A histidine on a helix, with a phenylalanine beside it, marks this site on a putative Se/S carrier protein-like domain-containing protein from Spirochaetia. Nearby lie a largely hydrophobic stretch of strand and a loop carrying a cysteine. The binder is a nanobody, numbered sequentially along its chain.

Target: MLFIATFFTHFGAIKFREFAKKQNLECILMPVPRVLSSSCGTCARYKAEHWDIGFSDEALEGVFSLDKGDGYEQLFKAKE

Starting nanobody: QVQLQESGGGSVQAGGSLTLSCAASGYTDNIFVMGWFRQAPGKENEGVAAINLIGGRTTYADSVKGRFTISRDNAKDTVYLRMNSLKPEDTAIYYCASVVYDEDEDYSSMYWGQGTQVTVSS

The two are predicted to dock like this:
């Protein structure tokens, strides 16, 4: 399944990419899609069996599923 | 494919200032984030400051907020880190980093500079 993670900081995105790569997951950093908003404008698109890959950094802002056409389903939202 | 060259490091006393530069060359059209990381001996690499070249949004580590400022040249191939009120804890090798995204090739990569030493003495 494909997911998009958004972050409060660019550093969180970079850390997430390294964390995903250590698990041999496909993961790229990209500008946040127009239909989503995020604090820093950088997101990670990754492929996994489950959205939660064990990334426990406070920089993780949200996670979205890419299952449904043009829509994004929100699966996780960090509190402020 | 992207080369990053840092400059501006050196030694200063606590309370002093330095400005670091990072010049990008090569295939720079698809860079969308540039930033600075630092590593002190025996410590993990730490993010310091970053700027999103799409829209100009900046991010800072809490430990440097209010003291460091990241900015970019209008040509967007050079970024600067102005470091004020330096502390001995800021002593580290500072690395420039860039993130590339090519939408047409669905490709992303990161590039790092060689690092520049900053030493802050009390």

Every structure and binding effect here is computed, not measured. Each mutant is compared with the reference, the best design so far. Mutations are always in the nanobody.

## Position 110

Q: M110 in CDR3 rests against the target's I14. What does M110E do?

A: The score is essentially unchanged, so the reference stays. E110 forms a salt bridge with target R17, S108 also hydrogen-bonds to R17, and V99 reaches I14. These gains may only offset the lost methionine packing.

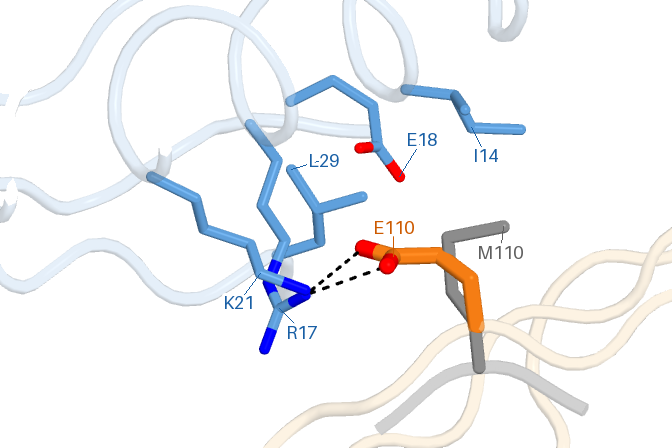
M110E near target I14 and R17, with the old side chain gray, the new one orange and target residues blue. Here and below, any dashes link polar atoms that lie close in one sampled model; some don't hold up in repeat predictions, and the text doesn't count them.

## Position 57

Q: R57 in CDR2 lies against target S39 and C40, hydrogen-bonding to the S39 backbone. How does R57Y compare?

A: It scores about level and is not kept. Y57 touches only C40, which suggests that the bond to S39 is dispensable.

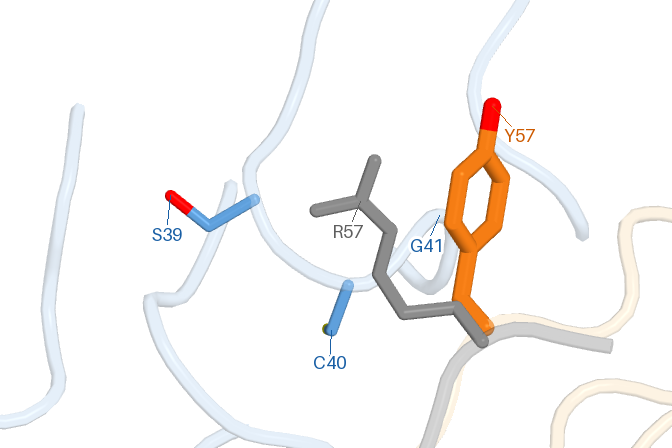
R57Y beside target S39, C40 and G41.

## Position 108

Q: S108 in CDR3 contacts target I28 and hydrogen-bonds to the L29 backbone. What follows from S108I?

A: The mutant is far inferior by the score, with no reliable binding arrangement. Isoleucine lacks a hydroxyl and is probably too bulky so close to the strand.

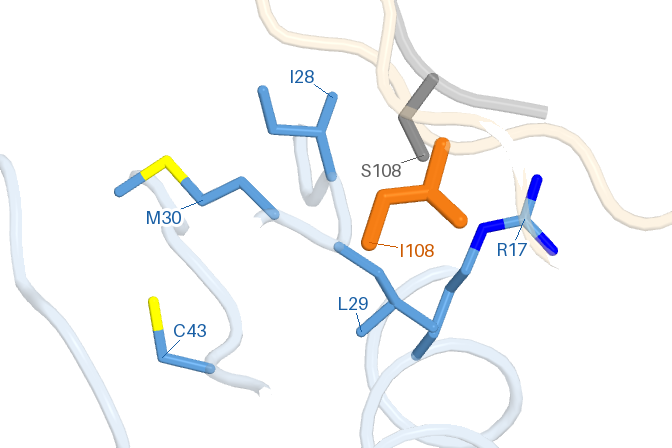
S108I laid onto the reference's pose, near target I28, L29 and M30.

## Positions 59 and 108

Q: T59 in CDR2 touches target T9 and F11, while S108 meets I28 and L29. What about T59G+S108V?

A: Predicted binding is much weaker, and the nanobody cannot be placed with confidence. Glycine removes a side chain and valine removes a hydroxyl, but this mutant cannot separate their effects.

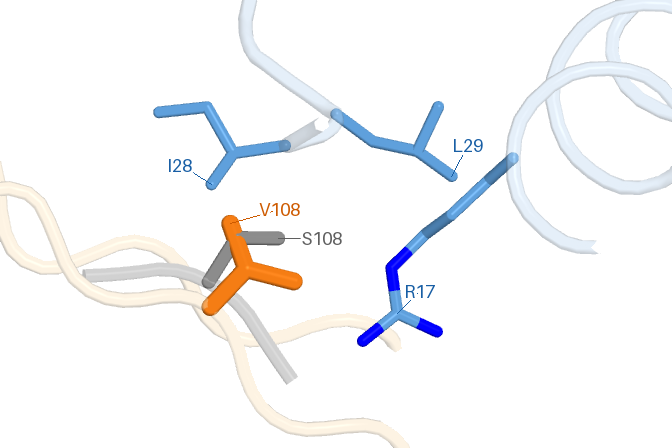
S108V near target R17, I28 and L29.

## Position 101

Q: Y101 in CDR3 covers target I28, M30 and P31. How does Y101N fare?

A: It is inferior by the score. N101 retains only I28, and the nanobody's I54 loses P31. New hydrogen bonds from N52 and T59 apparently cannot replace a broad ring on this nonpolar surface.

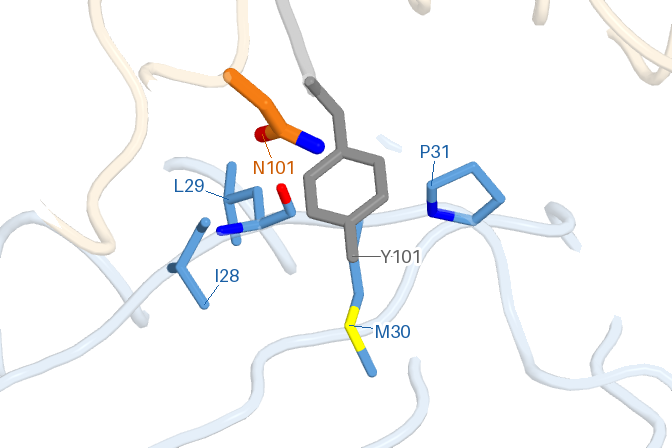
Y101N beside target I28, M30 and P31.

## Position 32

Q: F32 in CDR1 nestles among target L29, M30, P31 and T42. What comes of adding a hydroxyl with F32Y?

A: The mutant is predicted to bind more weakly. Y32 hydrogen-bonds to the M30 backbone but loses L29 and T42, while I54 leaves P31. Accommodating the hydroxyl probably displaces the ring.

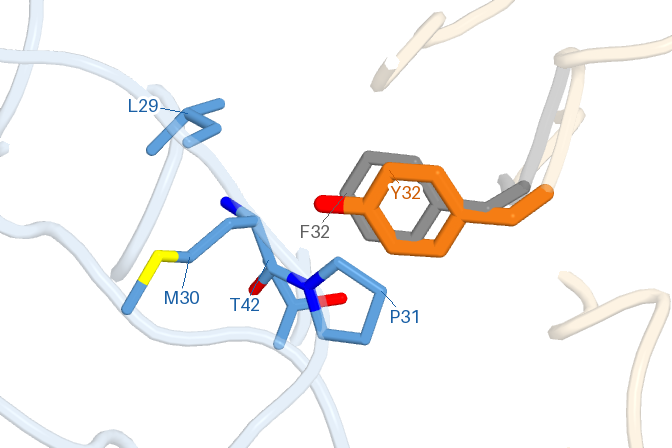
F32Y among target L29, M30, P31 and T42.

## Position 101 again

Q: Y101 lies across target I28, M30 and P31. What happens with Y101R?

A: By the score it is far inferior, and no dependable pose emerges. A flexible, charged side chain is likely a poor cover for this hydrophobic patch.

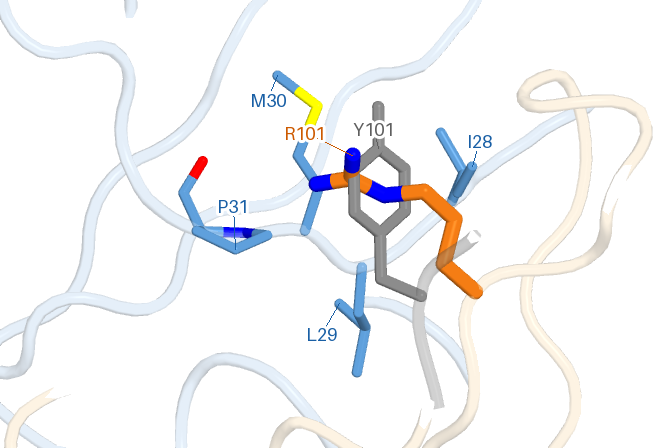
Y101R near target I28, M30 and P31.

## Position 52

Q: N52 in CDR2 touches target H10 and hydrogen-bonds to the C40 backbone. What is the effect of N52S?

A: The score hardly moves, and N52 stays. Serine only grazes H10, so the asparagine's contacts seem to contribute little.

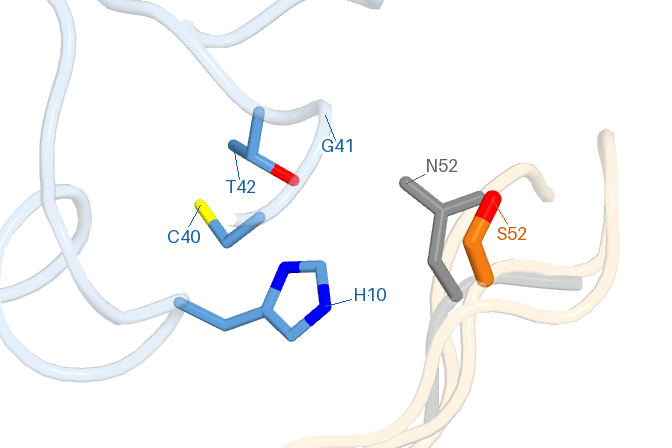
N52S near target H10 and C40.

## Position 99

Q: V99 in CDR3 contacts target L29. Where does V99W leave the design?

A: It is predicted to bind more tightly and becomes the reference. W99 reaches both L29 and I14, so the large ring plausibly fills hydrophobic space between strand and helix.

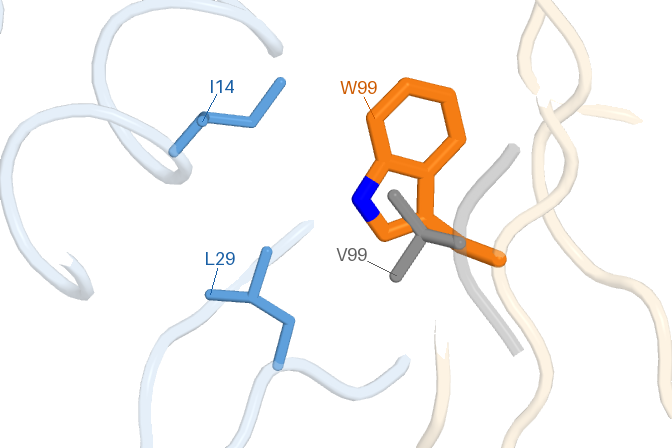
V99W with target I14 and L29.

## Position 32 again

Q: F32 meets target L29, M30, P31 and T42. How does F32V compare?

A: Weaker binding is predicted. V32 scarcely reaches P31, I54 loses P31, and S108 loses I28, although N52 gains a hydrogen bond to H10. Valine is hydrophobic but apparently too short.

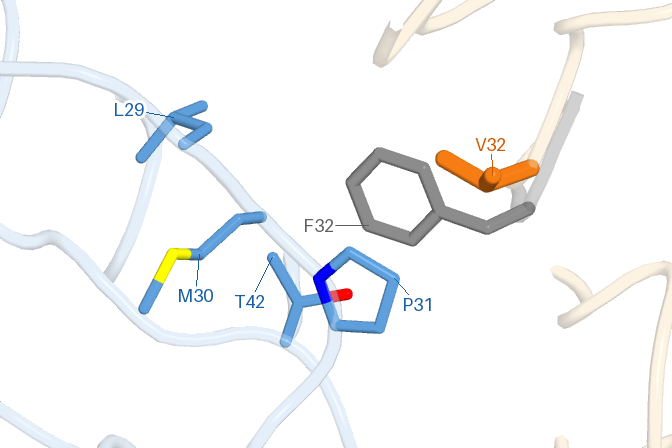
F32V among target L29, M30, P31 and T42.

## Position 108 again

Q: S108 still touches target I28 and bonds to the L29 backbone. What does S108V do alone?

A: It proves far inferior by the score, with no trustworthy pose. Valine thus needs no accompanying T59G to do harm. As with isoleucine, branching and the missing hydroxyl are the likely causes.

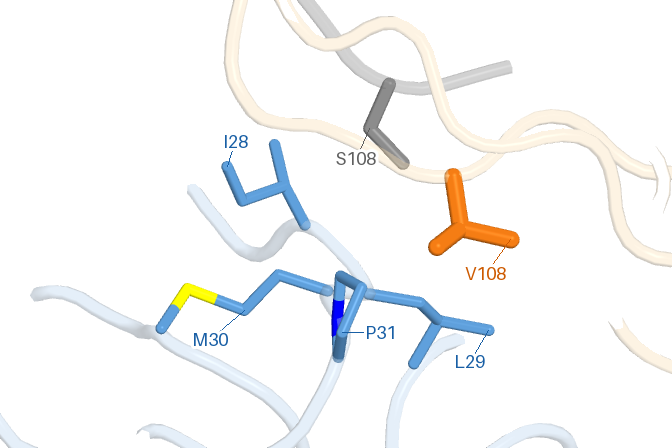
S108V near target I28 and L29.

## Positions 55 and 59

Q: In CDR2, G55 makes no lasting target contact, and T59 now touches target T9, H10 and F11. What about G55N+T59Q?

A: The pair is superior by the score, and both are carried forward. Q59 keeps T9 and hydrogen-bonds to the H10 backbone, while N55 brushes C40 and G41. A50 loses H10 and R57 loses C40. Glutamine's longer polar reach may help, but neither mutation can be credited alone.

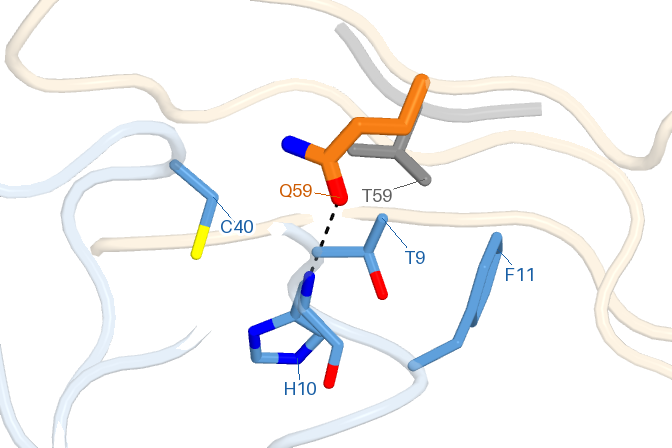
T59Q beside target T9, H10 and F11.

## Position 110 again

Q: In this reference, M110 has no consistent partner on the target. What does M110E do here?

A: Tighter binding is predicted, making this the new reference. E110 again forms a salt bridge with target R17. With W99 now covering I14, the methionine probably has little packing left to lose, so the same mutation can have a different value.

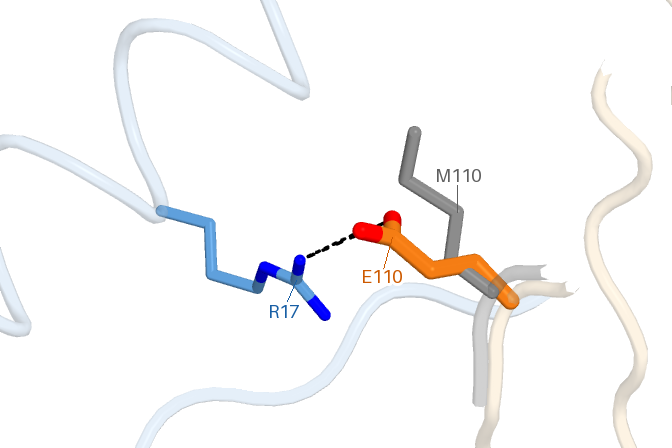
M110E with target R17.

## Another residue at 32

Q: F32 now contacts target M30, P31 and T42. What follows from F32T?

A: Predicted binding is much weaker. T32 holds only P31, and the nanobody's Y101 loses I28. A small polar side chain probably leaves the hollow unfilled and neighbouring contacts less supported.

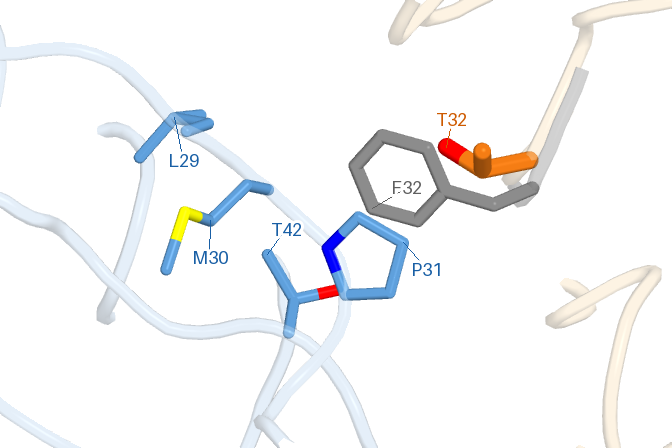
F32T among target M30, P31 and T42.

## Position 101 on a new background

Q: Y101 still spans target I28, M30 and P31. How does Y101N fare in this setting?

A: Once more it is inferior by the score. This time N101 keeps M30 and P31 but loses I28. Asparagine seems too small to cover the whole patch.

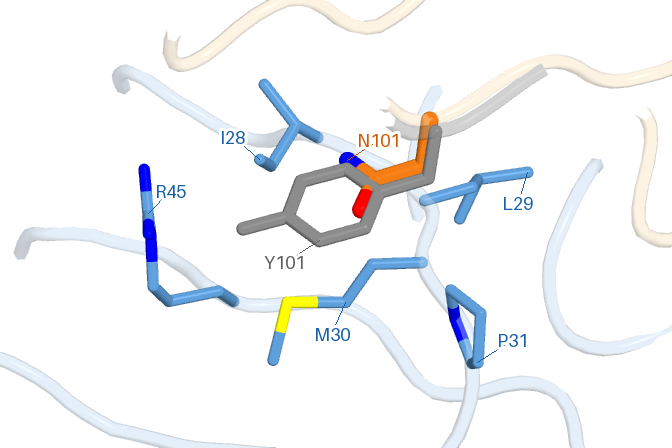
Y101N beside target I28, M30 and P31.

## Positions 59 and 99

Q: Q59 touches target T9 and bonds to the H10 backbone, while W99 now rests on H10 and I14. What comes of Q59T+W99E?

A: This mutant is predicted to bind more weakly. T59 touches T9 and F11 without the backbone bond, and A50 regains H10. E99 trades ring packing for a salt bridge with R17, while E110 sits near the target's like-charged E18. Lost packing, the lost bond and repulsion could each contribute.

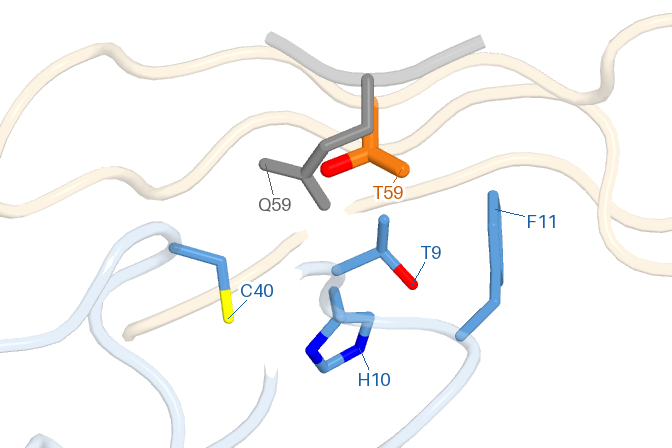
Q59T beside target T9, H10 and F11.

## Position 99 again

Q: W99 lies against target H10 and I14. What is the effect of W99T?

A: The score marks it as inferior. T99 hydrogen-bonds to H10 and touches L29 but misses I14. S108 gains contacts with R17 and L29, while N52 loses its bond to C40. Like valine, threonine probably fills too little space.

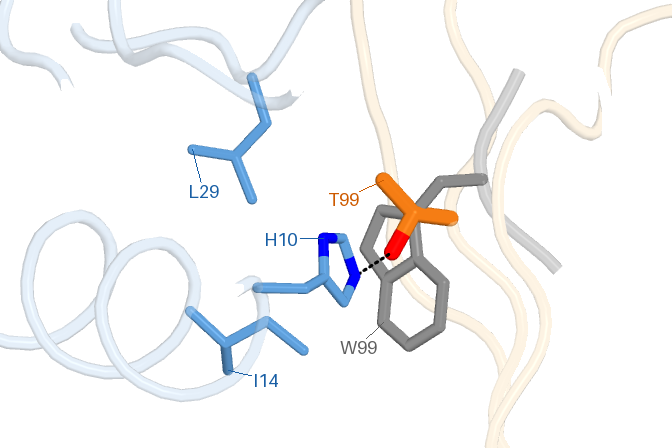
W99T with target H10, I14 and L29.

## The resulting design

The best design is G55N+T59Q+V99W+M110E. It is far superior to the start by the score, and its interface is predicted with confidence.

Final nanobody: QVQLQESGGGSVQAGGSLTLSCAASGYTDNIFVMGWFRQAPGKENEGVAAINLINGRTQYADSVKGRFTISRDNAKDTVYLRMNSLKPEDTAIYYCASWVYDEDEDYSSEYWGQGTQVTVSS

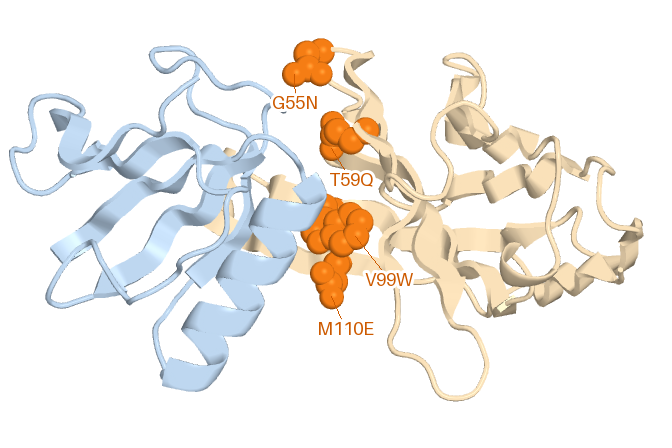
The final complex, target pale blue and nanobody pale orange, with side chains that differ from the start as orange spheres.

## What this target wants

The predictions favor aromatic side chains over the target's hydrophobic surfaces: F32 against M30, P31 and T42, Y101 across I28, M30 and P31, and W99 on H10 and I14. Smaller or charged replacements fare worse wherever tried, even when new polar contacts appear, and position 32 does not welcome an added hydroxyl. At 108 they favor a small serine bonding to the L29 backbone, with valine and isoleucine to be avoided.

Around this core, they favor glutamate at 110 facing target R17, once the other retained mutations are present, and Q59 bonding to the H10 backbone, supported only in combination with N55. Positions 52 and 57 tolerate the replacements tried. The nanobody's V33, F37, A50 and I54 also pack against the target, and D106 pairs with target R45, but their importance is untested.